# Reshaping an antibody Fv against a DUF551 domain protein

An aspartate at the end of a run of three marks this site on the DUF551 domain-containing protein of *Hallerella succinigenes*. It lies in an acidic loop, with hydrophobic side chains and a second acidic stretch nearby. All structures and outcomes described here come from a prediction model and may not reflect real binding.

Target: MKHETRNIADLSRIPTCSEFARLKQELESLRAKLPKWHRCDEPDDDGFVDLPPESGCYFAQYETTWADGVTKSYCDSLEFDEDACDWPQLTNHCRVIQWCENPTPPEE

Starting Fv: VH: QVQLQQSGPELVRPGVSVKISCKGSGYNVLYTGMHWVKQSHAESLEWIGVIDFYNETANYNQKFKDKATMTVDISSSTAYLELARLTSEDSAIYYCARLDRKMRGMAYWGQGTLVTVSS VL: DIVMTQTPKFLLVSAGDKVTITCKASQSIDDKLTWYQQKPGQSPKLLIYYASNRHTGVPDRFTGSGYGTDFTFTISTVQAEDLAVYFCQQSYTLPRTFGGGTKVEIK

Residues are numbered sequentially along each chain. That aspartate, target D46, was initially surrounded by heavy H35, V50, L99 and R104 and light R96. Each trial was compared with the parent, the best design up to that point.

## Heavy N28D/V50T with light L94F

Heavy N28D/V50T with light L94F was flagged as probably binding far more loosely than the parent. Heavy N28 had hydrogen-bonded to target A84 and D86, while heavy V50 and light L94 lay against target D46 and D45. The variant could not be placed reliably, but an aspartate facing target D86 may have introduced repulsion.

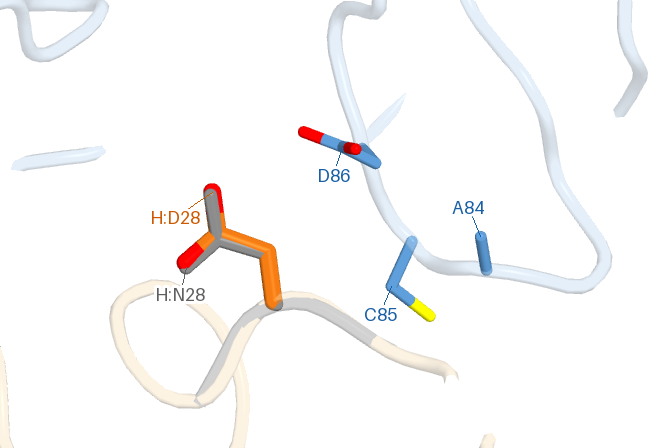
Heavy N28D near target A84, C85 and D86, with the old side chain gray, the new one orange and target residues blue. Throughout, dashed lines are the polar contacts of just the one model drawn; the text goes by what most predictions agree on, which may be fewer bonds.

## Heavy Y27K/R104D

With heavy Y27K/R104D, predicted engagement with the target faded sharply. In CDR-H1, Y27 had rested on target A84; in CDR-H3, R104 had formed salt bridges with target D44 and D46. No dependable complex emerged. Reversing a charge beside those aspartates is a plausible cause, though neither swap was tested alone.

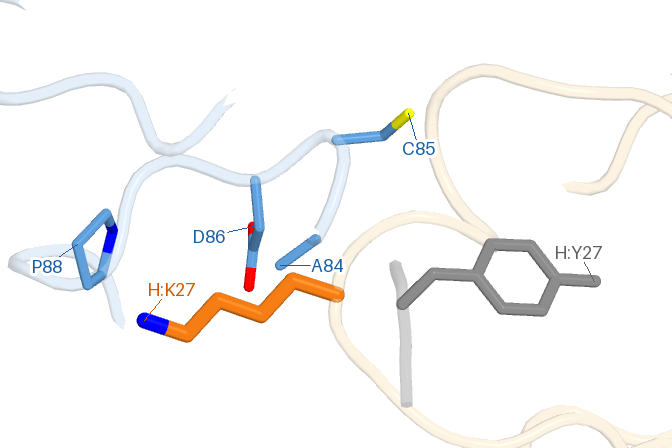
Heavy Y27K, overlaid on the parent's pose, near target A84, C85, D86 and P88.

## Heavy L30E/L99F/K102R

Heavy L30E/L99F/K102R was a large predicted loss for binding. Heavy L30 had leaned on target R95, heavy L99 on target D46 and F48, and heavy K102 had paired with target E82. Arginine preserved the charge at 102, so added acidity at 30 or crowding at 99 seems more suspect, but the modelled complex was too uncertain to tell.

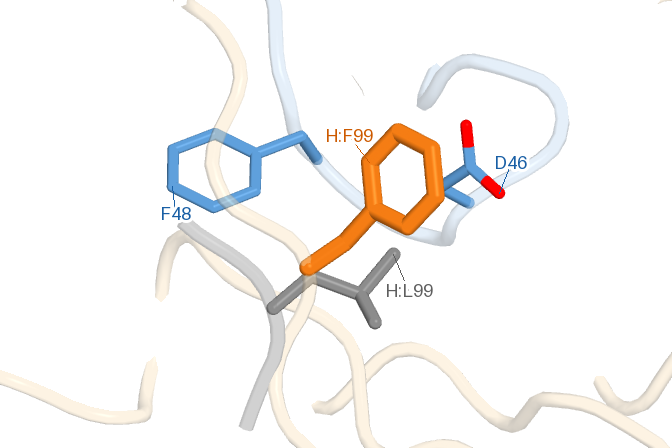
Heavy L99F beside target D46 and F48.

## Heavy L30W/T32M/R101D

Heavy L30W/T32M/R101D was expected to leave the Fv much less able to bind, and its position was unresolved. Heavy L30 had met target R95, and heavy T32 target F48 and C85. Heavy R101 had lain along target F48, L51 and C85 while hydrogen-bonding to the backbone of L51 and P52. Aspartate lacks both that reach and those donor groups.

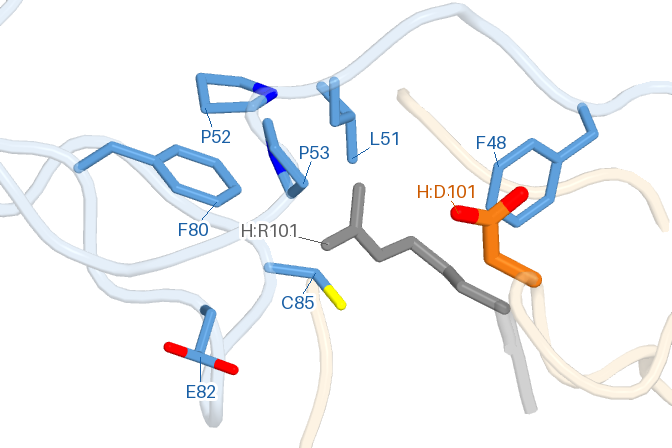
Heavy R101D among target F48, L51, P52, P53, F80, E82 and C85.

## Heavy N28F/D52Y/Y54Q

Heavy N28F/D52Y/Y54Q probably bound far more loosely than the parent. Phenylalanine could not reproduce a side-chain hydrogen bond from heavy N28 to target D86. In CDR-H2, D52 had touched target P43 and G47, and the ring of Y54 had covered target C40, D41 and R95. Without a trustworthy structure, the three effects could not be separated.

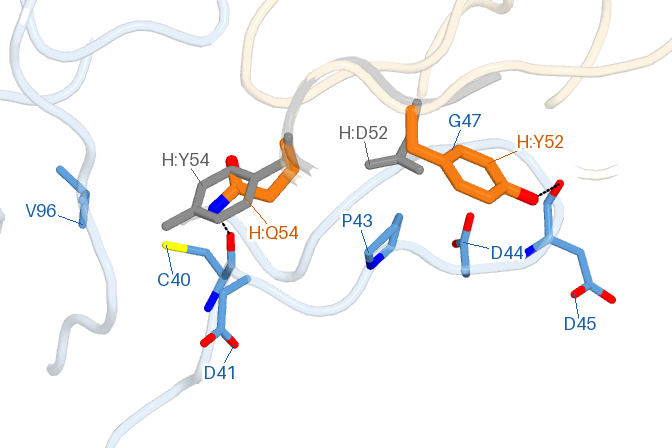
Heavy Y54Q and D52Y near target C40, D41, P43, D44, D45, G47 and V96.

## Heavy Y27F/Y31K/Y54L

Engagement likely fell steeply with heavy Y27F/Y31K/Y54L, which found no convincing placement. Heavy Y27F merely removed a hydroxyl near target A84. Heavy Y31, however, had nestled among target V49, L51, W87 and V96 and, like heavy Y54, hydrogen-bonded to the V96 backbone. Losing both rings and putting a charge in that hydrophobic patch may explain the result.

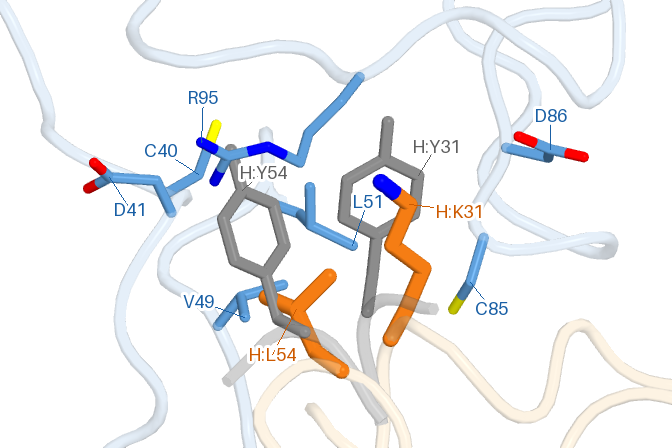
Heavy Y31K and Y54L near target C40, D41, V49, L51, C85, D86 and R95.

## Heavy G26H/T32M/R104K

Heavy G26H/T32M/R104K was predicted to be roughly binding-neutral, and the parent was retained. Heavy H26 only grazed target A84, and heavy M32 met target F48 and C85 as threonine had. Heavy K104 traded the salt bridges to target D44 and D46 for contact with F48, while heavy Y31 lost its backbone bond to target V49. Positive charge near the acidic loop may matter more than the exact pairing.

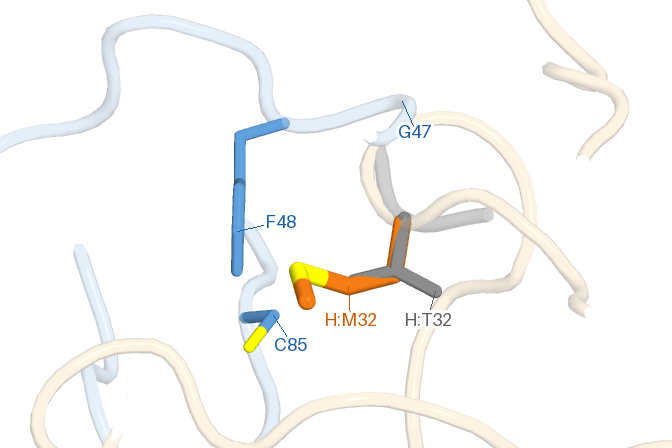
Heavy T32M beside target G47, F48 and C85.

## Heavy G26S with light R96W

Heavy G26S with light R96W was thought to leave the Fv far less able to bind, with no reliable binding geometry. Heavy G26 had hardly reached the target, whereas light R96, in CDR-L3, had formed a salt bridge with target D46. Replacing that charge with a bulky neutral ring was the likelier cause.

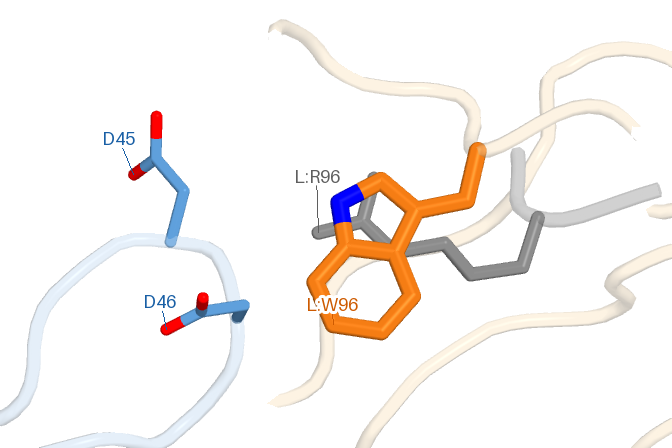
Light R96W near target D45 and D46.

## Heavy D52F with light L94G

Heavy D52F with light L94G was flagged as probably tighter, and became the parent. Heavy F52 kept the contacts with target P43 and G47 and extended to D41 and V49, while light G94 let go of target D45. Heavy Y31 lost its hold on target V49, and heavy T32 on target C85. Exchanging a carboxylate for a ring plausibly suited this acidic, partly nonpolar surface, although the light-chain swap may have contributed.

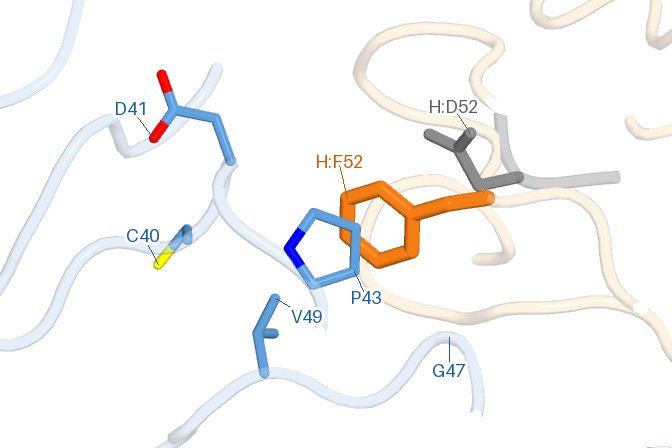
Heavy D52F against target C40, D41, P43, G47 and V49.

## Heavy V50T/R104L

Modelled engagement weakened with heavy V50T/R104L. Heavy T50 still sat against target D46, but heavy L104 only brushed D46 and F48, forfeiting the salt bridges. Heavy R101 also slipped off target L51. Together with the lysine and aspartate variants, this suggested a preference for positive charge at heavy 104.

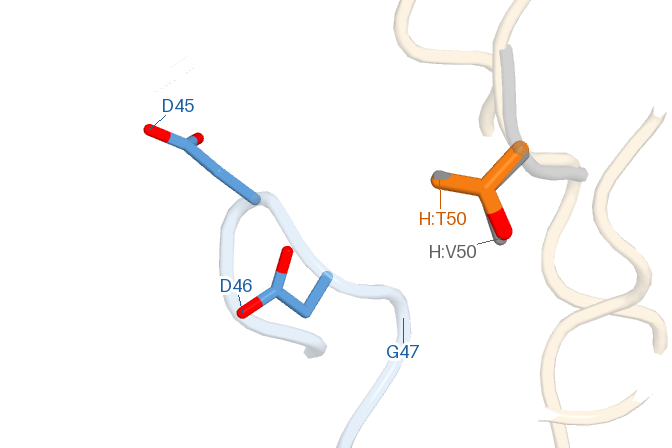
Heavy V50T beside target D45, D46 and G47.

## Heavy T32F with light H55N

Heavy T32F with light H55N was a predicted gain for binding, and both swaps were carried forward. Heavy T32 had by now only skimmed target G47 and C85; phenylalanine settled against L51 and C85, and heavy R101 regained C85. Light 55 made no lasting contact either way. Better hydrophobic packing presumably outweighed the contacts lost between heavy Y27, L99 and K102 and target A84, D46 and E82, respectively.

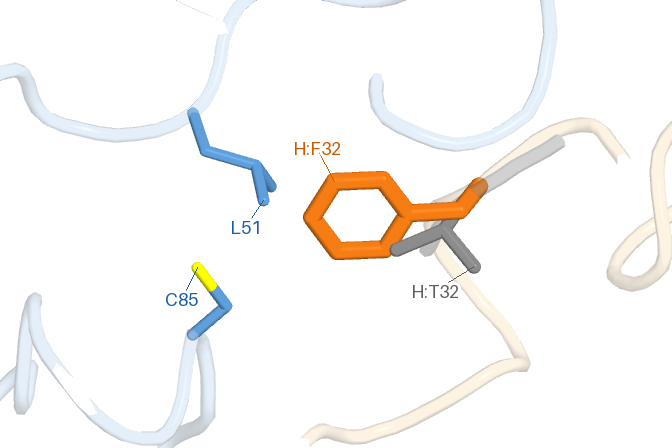
Heavy T32F against target L51 and C85.

## Heavy V29T/M103T with light D30N

Heavy V29T/M103T with light D30N was expected to leave the Fv better able to bind, and became the parent. None of these positions touched the target consistently, before or after, although heavy L99 recovered its contact with target D46. The contacts explain little here; altered loop shape or reduced negative charge may have helped.

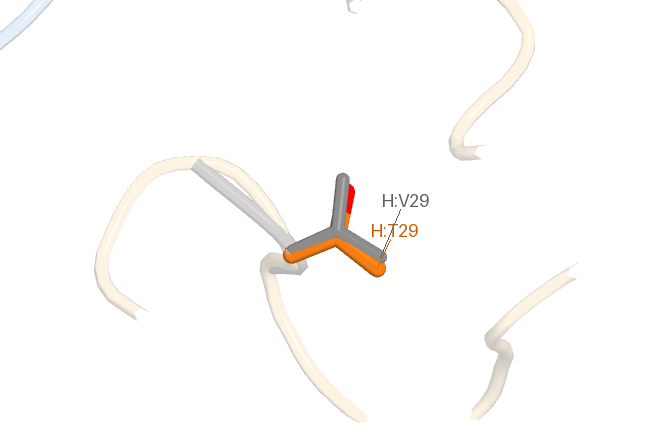
Heavy V29T, with no target residue close enough to be drawn.

## Heavy Y31H/R101T

Heavy Y31H/R101T was probably far looser than the parent and could not be positioned with confidence. Heavy Y31 had filled the space among target C40, L51, W87 and V96, and histidine is smaller and more polar. Threonine was presumably too short to replace heavy R101 at the backbone of target L51 and P52. Either swap could have been responsible.

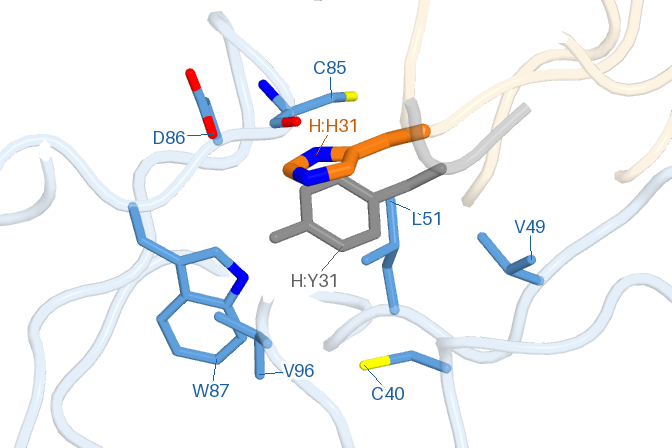
Heavy Y31H among target C40, V49, L51, C85, D86, W87 and V96.

## Heavy F32T/N55Q

Engagement likely dropped sharply with heavy F32T/N55Q. Restoring threonine removed the packing against target L51 and C85, and heavy Q55 hydrogen-bonded to target D41 itself, where asparagine had held its backbone. Heavy F52 lost target C40, and heavy R101 lost C85. New contacts from heavy Y27 to target A84 and heavy R101 to the E82 backbone apparently did not compensate. This supported a ring at heavy 32, though the glutamine may share the blame.

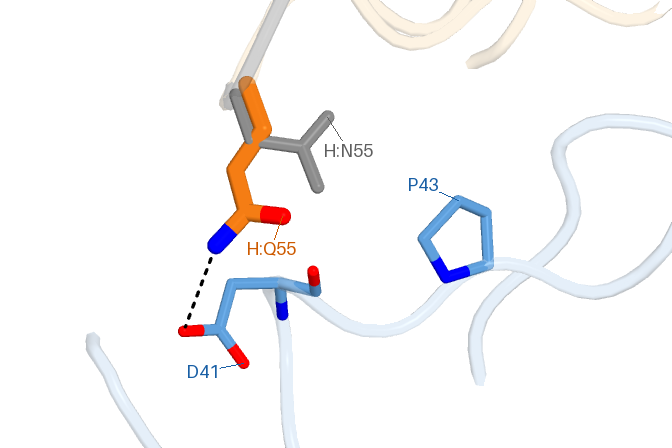
Heavy N55Q beside target D41 and P43.

## Heavy Y31W/V50S

Heavy Y31W/V50S was a large computed loss for binding. Tryptophan occupied the same hydrophobic patch but hydrogen-bonded to target D86 instead of the V96 backbone. Heavy S50 exchanged packing on target D46 and G47 for a bond to the D45 backbone. Heavy F32 and L99 gained target F48, but heavy N28, F32 and F52 lost their links to target A84, L51 and C40, respectively. The larger ring may have displaced its neighbours.

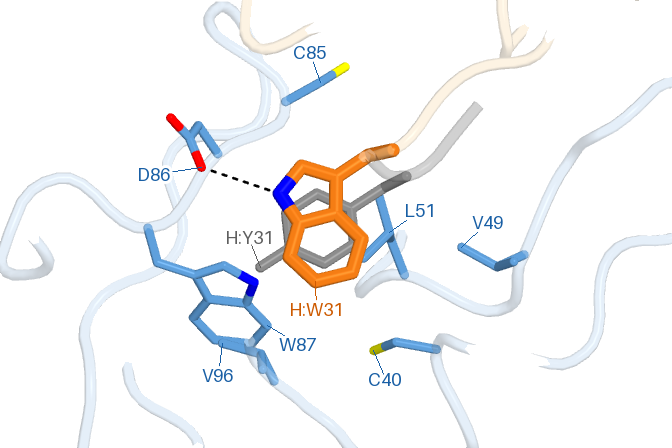
Heavy Y31W among target C40, V49, L51, C85, D86, W87 and V96.

## The resulting design

The best design carried heavy V29T/T32F/D52F/M103T and light D30N/H55N/L94G. It was predicted to bind far better than the starting Fv, with a confidently modelled interface.

Final Fv: VH: QVQLQQSGPELVRPGVSVKISCKGSGYNTLYFGMHWVKQSHAESLEWIGVIFFYNETANYNQKFKDKATMTVDISSSTAYLELARLTSEDSAIYYCARLDRKTRGMAYWGQGTLVTVSS VL: DIVMTQTPKFLLVSAGDKVTITCKASQSINDKLTWYQQKPGQSPKLLIYYASNRNTGVPDRFTGSGYGTDFTFTISTVQAEDLAVYFCQQSYTGPRTFGGGTKVEIK

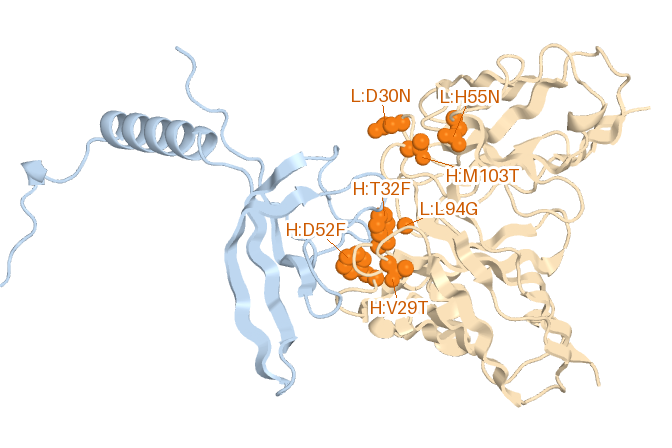
The whole final complex, with the target pale blue, the binder pale orange and side chains differing from the start as orange spheres.

## What this target wants

The predictions favor aromatic side chains on the target's nonpolar patches: phenylalanine at heavy 32 against target L51 and C85, and at heavy 52 against target P43 and V49. They favor tyrosines at heavy 31 and 54, combining packing with hydrogen bonds to the target V96 backbone.

Around target D46, they favor positive charge at heavy 104 and light 96, with valine retained at heavy 50. Heavy R101 supplies length and donors for the backbone of target L51 and P52, and heavy N28 offers a neutral partner for target D86.

They disfavor new acids facing the acidic loops, removal of those positive charges, and replacement of heavy Y31, even by another ring. Because every swap was tested in combination, these preferences remain inferences.